Designing a nanobody against a Pseudoalteromonas DUF4844 domain-containing protein

How does a binder cover a helical surface where greasy side chains lie among charged and polar ones? Burying hydrocarbon is favorable, but polar groups stripped of water need new partners. This is the problem a nanobody faces on our target, a DUF4844 domain-containing protein from Pseudoalteromonas.

Target sequence: MYDPLEDIIDQKLDVSDETVRSLISLSKGDLFSDLPGEIPGEKEMLIEHFQTVIDAIIQGIVANPSKLWVFTIIQTALIEIDGEDTETKEHFGDHIEMIMDVLSIESSDGLLGHYL

Starting nanobody: QVQLQESGGGLVQAGGSLRLSCAASGSISNFSFWDWDRQAPGKQRELVATIIKNGNAVYADSVKGRFTISRDNAKNTVYLQMNSLKPEDTAVYYCNAYKRPPGGTNKDYWGQGTQVTVSS

The predicted pose of the binder on its target:
């Protein structure tokens, strides 16, 4: 069975106190504010999946400064939203890219493209 | 609903120490983050220190090595130990606690602030 994590080119991440503070700040933001809100409960579902991901990253990133490790966590959420429509996936992907920006990860090496 | 009350501020000479306390009216054990922020007159509010649910702490560069954040869940209290104080540390210090309700919007809880004045 193909696992897109196998294509990830691992990268040691430069994790500082500022990196962790930036992740915390992102997690406190007004998540999915651009989502139209026409489907009851959809925004809350996306927030919950995103919060699960970013909390795990915040708690573990100092001990696991690895691109592969980060995407192992992100993949669990991507699987959960795989059945959602295109607009929903796009908004979720945009927020995952904010995590990548904080961690200075330039590419998901096809992982986001596989699920989103 | 949780209320936060800061205490321990005051006037201190440069090089001195203060310990700030942030007492919560209820359990803090399931909160995600606890912060100390500060704001000097005419300046933007600055994040000083954060303690994460797992006990790890992060600091602003300007205070790292001098300040220590800690948490006592039994007392529902978060502390900021401030050593080697400088006039530049003069500010109102605010406690903030952050909780994530399931499937909903995050909630911030803020204290009223405590003044710290460091004289040269």
């Amino acid at each position: 069975m193909y696992d897109p994590l196998e294509d990830i080119i691992d990268q040691k991440l430069d994790v500082s106190d500022e990196t962790v503070r930036s992740l915390i700040s992102l997690s406190k933001g007004d998540l999915f504010s651009d989502l139209p809100g026409e489907i009851p409960g959809e925004k809350e579902m996306l927030i919950e999946h995103f919060q699960t991901v970013i909390d795990a990253i915040i708690q573990g990133i100092v001990a696991n400064p690895s691109k592969l490790w980060v995407f192992t966590i992100i993949q669990t959420a991507l699987i959960e939203i795989d059945g959602e429509d295109t607009e929903t996936k796009e908004h979720f992907g945009d927020h995952i890219e904010m995590i990548m920006d904080v961690l200075s990860i330039e590419s998901s090496d096809g992982l986001l493209g596989h699920y989103l | 609903q949780v209320q936060l009350q800061e205490s321990g501020g005051g006037l201190v000479q440069a090089g001195g120490s203060l310990r700030l306390s942030c007492a919560a009216s209820g359990s803090i054990s399931n909160f995600s983050f606890w912060d100390w922020d500060r704001q000097a007159p005419g300046k933007q509010r600055e994040l000083v220190a954060t303690i994460i649910k797992n006990g790890n702490a992060v600091y602003a560069d300007s205070v790292k090595g001098r300040f220590t954040i800690s948490r006592d869940n039994a007392k529902n209290t978060v502390y900021l130990q401030m050593n080697s104080l400088k006039p530049e540390d003069t500010a109102v210090y605010y406690c903030n606690a952050y909780k994530r309700p399931p499937g909903g919007t995050n909630k911030d809880y803020w204290g009223q602030g405590t003044q710290v004045t460091v004289s040269s």

At the start, binder F33 and I52 cover target I24 and I58, while binder D35, K64 and R100 form salt bridges with target K28, D17 and D55, respectively. Mutations are always in the binder, and numbering is sequential along each chain rather than by an antibody scheme. All structures and binding effects here are computed, not measured.

1. Problem: Do S32K and F33Y make the starting nanobody a better or a worse binder? Solution: A better one, by prediction. In CDR1, S32 has no stable partner, whereas K32 forms a salt bridge with target D55 and a hydrogen bond to target Q51. Y33 keeps the ring's packing on target I24, K28 and I58 and adds a hydrogen bond to target S27. Binder R100 gives up its bonds to the side chains of target S27 and D55, but CDR3 gains bonds to the target backbone. Either mutation may be responsible, and both are carried forward.

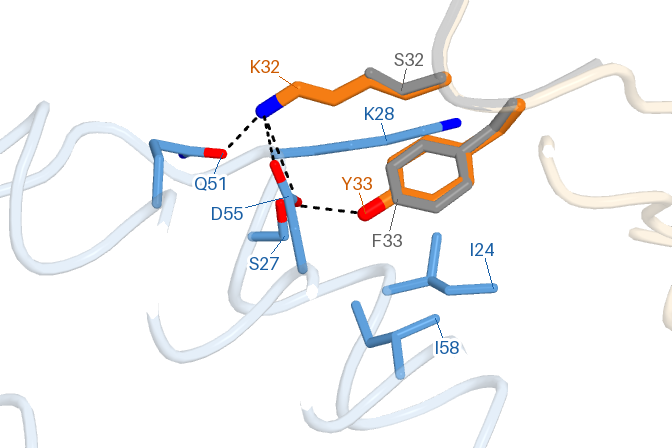
S32K and F33Y near target S27, Q51 and D55, with old side chains gray, new ones orange and target residues blue. Here and below, any dashes link polar atoms that lie close in one sampled model; only those that persist from model to model count as bonds in the text.

2. Problem: Say we add N56L. Gain, loss, or no real change in binding? Solution: A predicted gain. In CDR2, N56 only grazes target Q59, while leucine rests against target V62. Covering this hydrophobic side chain probably outweighs the contact that binder Y33 loses with target I58. N56L is kept.

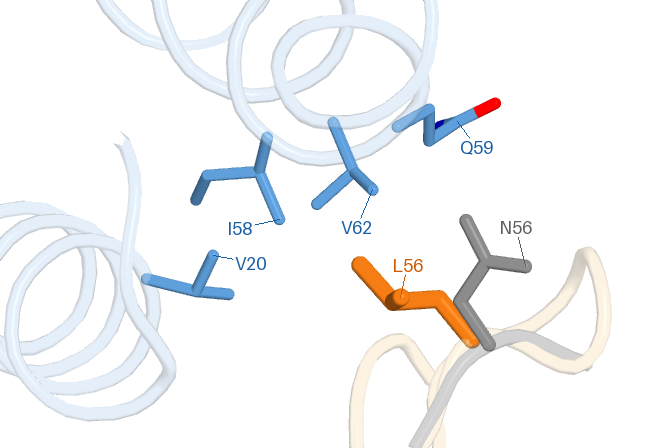
N56L with target V20, I58, Q59 and V62.

3. Problem: Does a design with T50L and Y98Q retain, exceed, or fall short of the binding of the best design so far? Solution: It is predicted to fall far short. L50 in CDR2 packs more fully against target I24, but glutamine in CDR3 gives up the tyrosine's packing on target K28. Binder Y33 also trades its bond to target S27 for one to target D55, and binder K32 loses target Q51. Disturbance of this cluster may explain the cost.

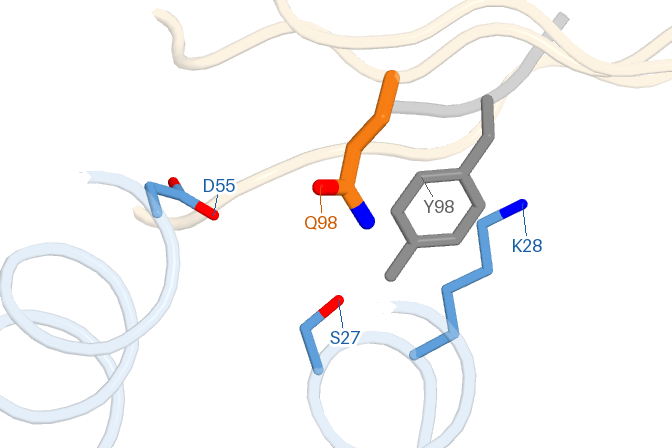
Y98Q with target S27, K28 and D55.

4. Problem: Should N54E be considered a gain-of-binding mutation? Solution: No, predicted binding is about the same. In CDR2, glutamate still lies against target Q59 but lacks asparagine's hydrogen bond to its backbone, and binder I52 loses contact there too. A new bond from the backbone of binder G103 to target E48 may compensate. Binder N54 stays.

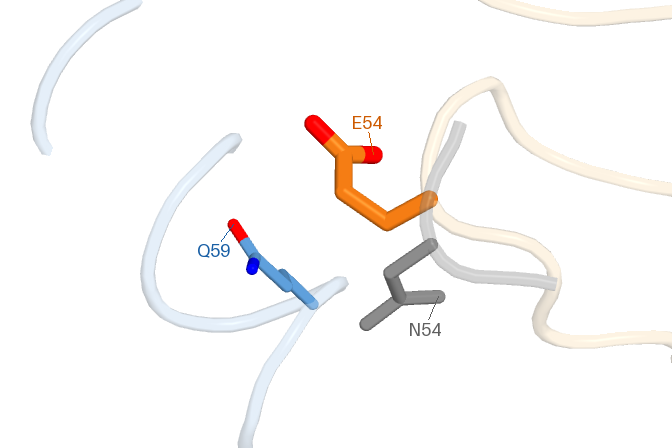
N54E beside target Q59.

5. Problem: Do Y98W and K107L make a better or a worse binder? Solution: A better one in the model. Like tyrosine, W98 lies against target K28, and its larger ring may cover the lysine's hydrocarbon stem more fully. Position 107, also in CDR3, has no lasting contact before or after, while binder R100 gains packing on target L31. Neither mutation is tested alone, and both are carried forward.

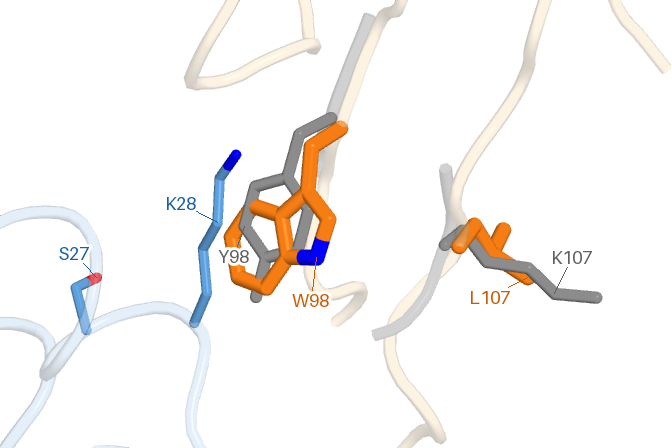
Y98W and K107L with target S27 and K28.

6. Problem: Say we introduce K53I and N54E. Gain, loss, or no real change? Solution: A computed loss. Neither side chain at CDR2 position 53 engages the target. E54 again forfeits the bond to the backbone of target Q59, and binder I52 loses its packing there. The possible compensating bond of design 4 does not appear.

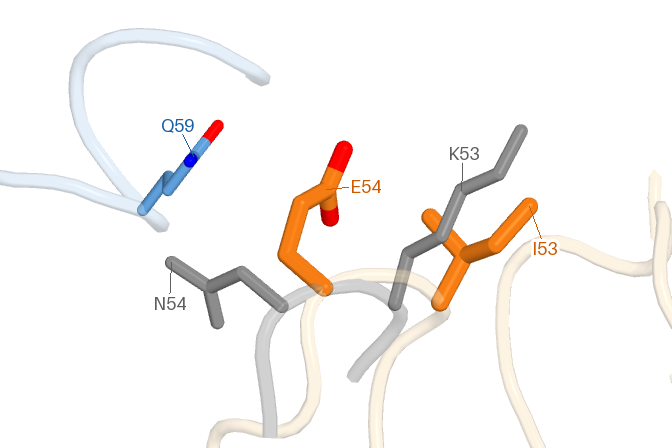
K53I and N54E with target Q59.

7. Problem: Does a design with K32R and Y33F retain, exceed, or fall short of the binding of the best design so far? Solution: Its predicted binding falls short. R32 keeps the salt bridge to target D55 but bonds to target S27 instead of Q51. F33 still covers target I24 and K28, yet has no hydroxyl for target S27. Preserving charge and aromaticity is apparently not enough.

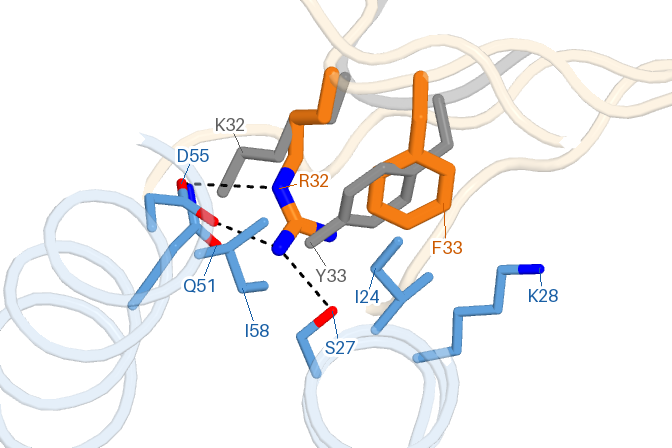
K32R and Y33F with target I24, S27, K28, Q51 and D55.

8. Problem: Should N54H with N96T count as a gain of binding? Solution: No, the pair is predicted to lose binding. H54 hydrogen-bonds to target Q59, though no longer to its backbone, and binder I52 slips off that residue. In CDR3, T96 loses asparagine's faint contact with target K28. Either change could contribute.

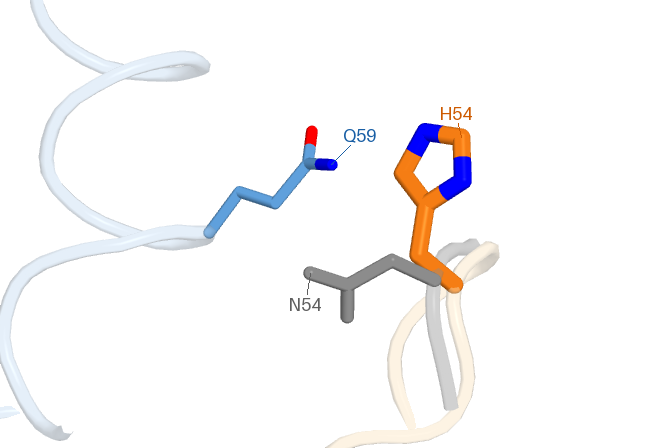
N54H beside target Q59.

9. Problem: Do Y33I and Y59R make a better or a worse binder? Solution: A far worse one, by prediction. I33 reaches target I24 and K28 but cannot hydrogen-bond to target S27 as tyrosine does. In CDR2, the backbone of R59 keeps its bond to target R21 and loses the one to target D17, on which binder K64 also stops packing. Weakening two patches at once may explain the size of the drop.

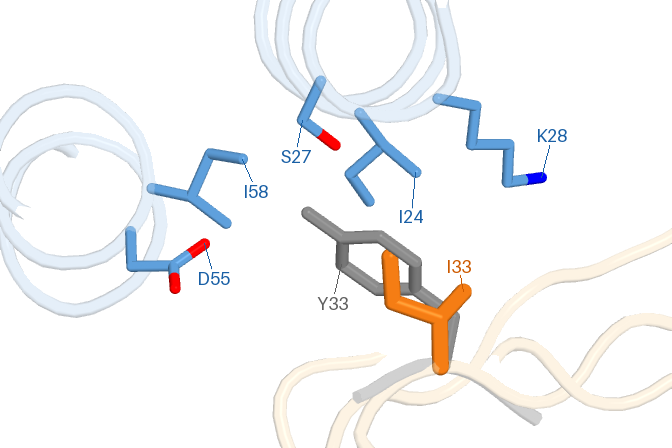
Y33I with target I24, S27 and K28.

10. Problem: Say we engineer in N30G. Gain, loss, or no real change? Solution: No real change is predicted. This CDR1 position makes no persistent target contact with either residue, so removing its side chain seems to cost little. The mutation is not kept.

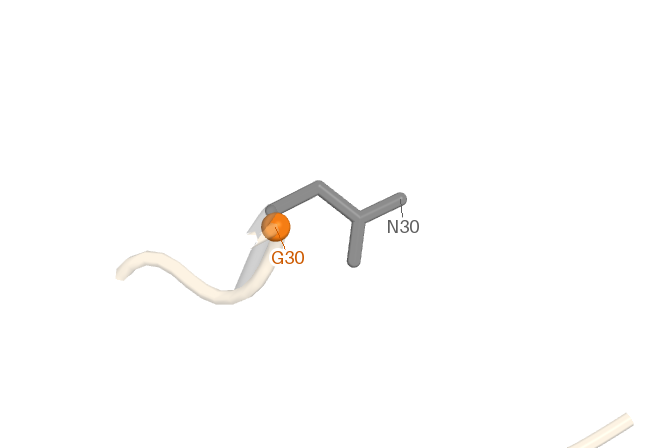
N30G, with no target residue close enough to draw.

11. Problem: Does a design with L56F and Y59H retain, exceed, or fall short of the binding of the best design so far? Solution: It falls short in the model. F56 keeps leucine's contact with target V62 and adds target V20, while H59 preserves the backbone bonds to target D17 and R21. Binder D61 gains a salt bridge to target R21, although binder N54 stops packing on target Q59. These contacts do not readily explain the loss.

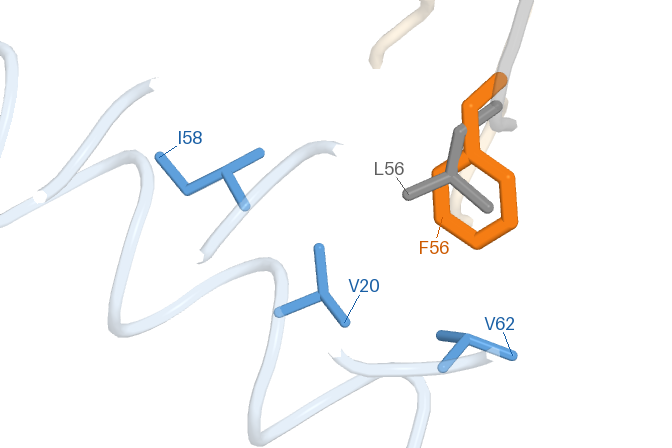
L56F with target V20, I58 and V62.

12. Problem: Should T50S with G103R count as a gain of binding? Solution: No, computed binding weakens. Serine, like threonine, only brushes target I24. In CDR3, G103 skims target E44, but arginine finds no stable partner. The contacts give no clear cause, though the loop may miss glycine's flexibility.

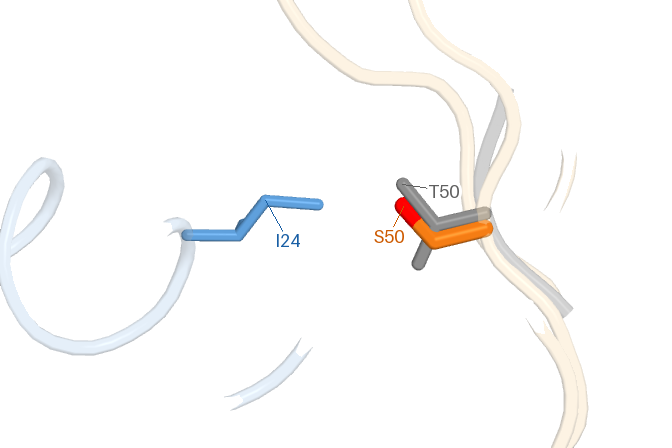
T50S beside target I24.

13. Problem: Do K32E and Y33V make a better or a worse binder? Solution: A worse one is predicted. E32 loses lysine's bonds to target Q51 and D55, plausibly because the two acids repel. V33 still touches target I24 and K28 but loses target S27. Binder N54 also loses its bond to the backbone of target Q59, so the disturbance extends into CDR2.

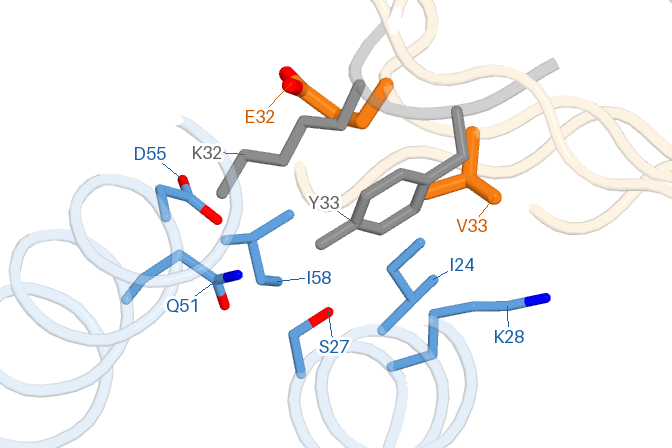
K32E and Y33V with target I24, S27, K28, Q51 and D55.

14. Problem: Say we introduce Y33I and A57Y. Gain, loss, or no real change? Solution: A large predicted loss. I33 keeps only target K28, losing target I24 and S27. In CDR2, A57 lightly touches target D17, while the bulkier tyrosine makes no lasting contact. Binder I52 and N54 both let go of target Q59. Both designs containing Y33I fare very poorly, which implicates it without isolating it.

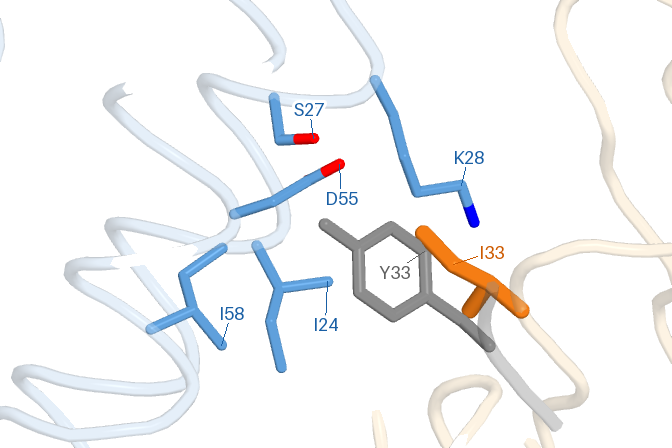
Y33I with target I24, S27, K28 and I58.

15. Problem: Does K53I alone retain, exceed, or fall short of the binding of the best design so far? Solution: It retains it, by prediction. Lysine has no stable contact here, and isoleucine merely grazes target Q59. Since N54E alone is also neutral, the loss in design 6 appears to arise from the combination. K53I is not kept.

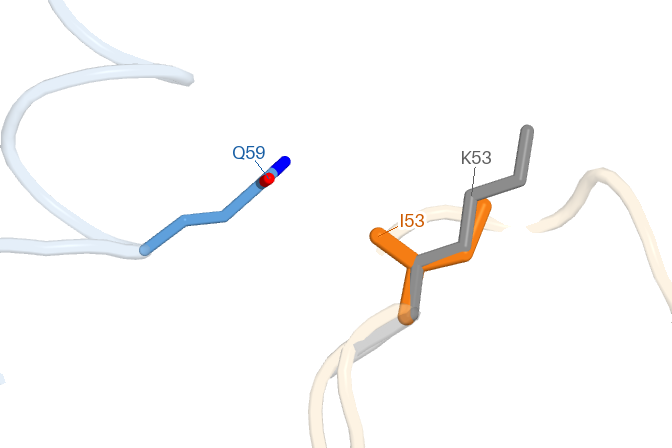
K53I beside target Q59.

16. Problem: Should N54L with W98D count as a gain of binding? Solution: No, modelled binding drops. L54 touches target Q59 without bonding to its backbone. D98 keeps contact with target K28 and adds a salt bridge, and CDR3 gains other hydrogen bonds. Charged groups pay to shed water, so the new ion pair may not make up for the missing ring and amide.

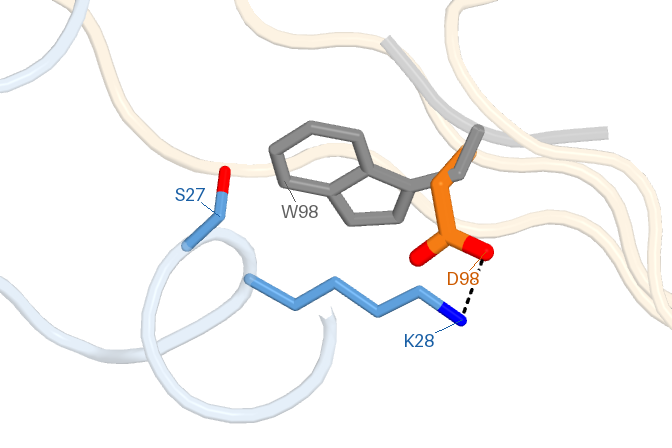
W98D with target S27 and K28.

17. Problem: Does K32L make a better or a worse binder? Solution: A far worse one in the prediction. Leucine offers neither the salt bridge to target D55 nor the hydrogen bond to target Q51. Binder Y33 and R100 bond to target D55 instead, and R100 leaves target G29 and L31. This single mutation isolates the value of the lysine, which may both satisfy the acid and free its neighbors for other contacts.

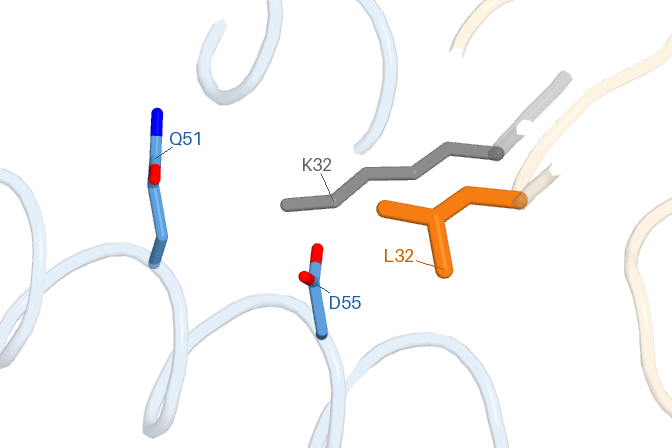
K32L with target Q51 and D55.

18. Problem: Say we engineer in T105E. Gain, loss, or no real change? Solution: No real change in computed binding. Neither residue at this CDR3 position holds a target contact, so the added charge probably stays in water. Binder T105 stays.

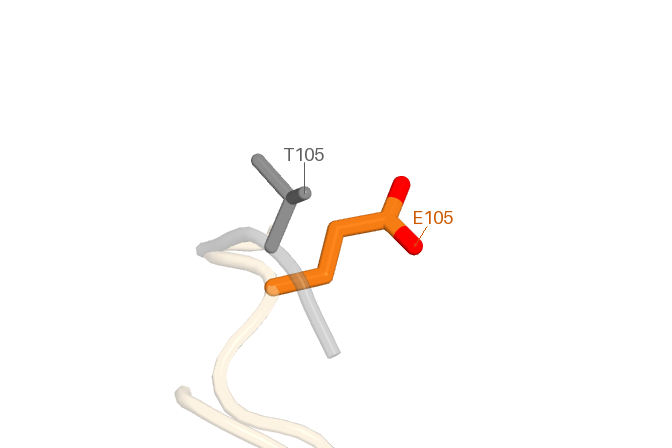
T105E, with no target residue close enough to draw.

19. Problem: Does N106Y retain, exceed, or fall short of the binding of the best design so far? Solution: It is expected to retain it. In CDR3, asparagine's bond to the backbone of target K28 gives way to tyrosine packing on target S27 and K28. Binder R100 loses its bonds to the backbone of target S27 and G29 but gains a salt bridge with target E48. The exchanges appear to cancel, and N106Y is not kept.

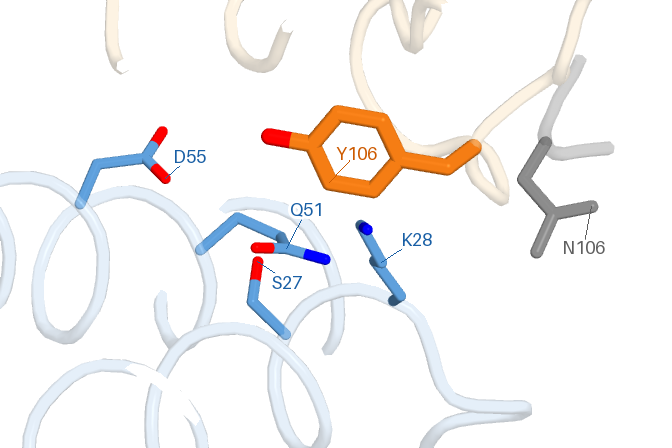
N106Y with target S27, K28, Q51 and D55.

The best design overall is design 5, carrying S32K, F33Y, N56L, Y98W and K107L. It is predicted to bind far better than the starting nanobody, and its interface is modelled with confidence.

Final nanobody: QVQLQESGGGLVQAGGSLRLSCAASGSISNFKYWDWDRQAPGKQRELVATIIKNGLAVYADSVKGRFTISRDNAKNTVYLQMNSLKPEDTAVYYCNAWKRPPGGTNLDYWGQGTQVTVSS

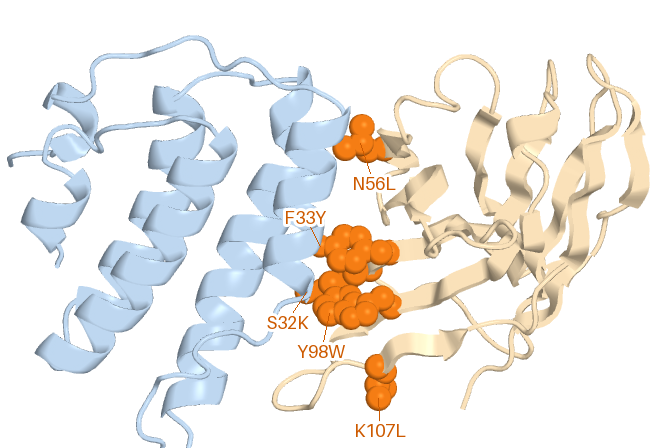
The final complex, with the target pale blue, the binder pale orange and the side chains that differ from the start as orange spheres.

What does this target want from a binder? The predictions most clearly favor lysine at binder position 32, pairing with target D55 and Q51. Beside it they favor tyrosine at 33, whose ring covers target I24 and K28 while its hydroxyl reaches target S27, although this position is never changed alone. They also favor leucine at binder position 56 against target V62 and, on the evidence of paired mutations, a large aromatic ring at 98 against target K28.

The rest of the modelled interface supports this core. Binder D35 and K64 supply opposite charges to target K28 and D17, binder I52 and N54 hold the patch at target I58 and Q59, and binder L47, V58 and Y59 meet the helix bearing target D17 and R21. Binder R100 and N106 donate hydrogen bonds to the backbone from target S27 to G29.

The substitutions tried singly at binder positions 30, 53, 54, 105 and 106 make little predicted difference. The predictions argue against removing the positive charge at 32, and against designs that replace the rings at 33 or 98 with smaller side chains or that substitute binder Y59. They also caution that an added contact need not help, and that two neutral mutations can be harmful together.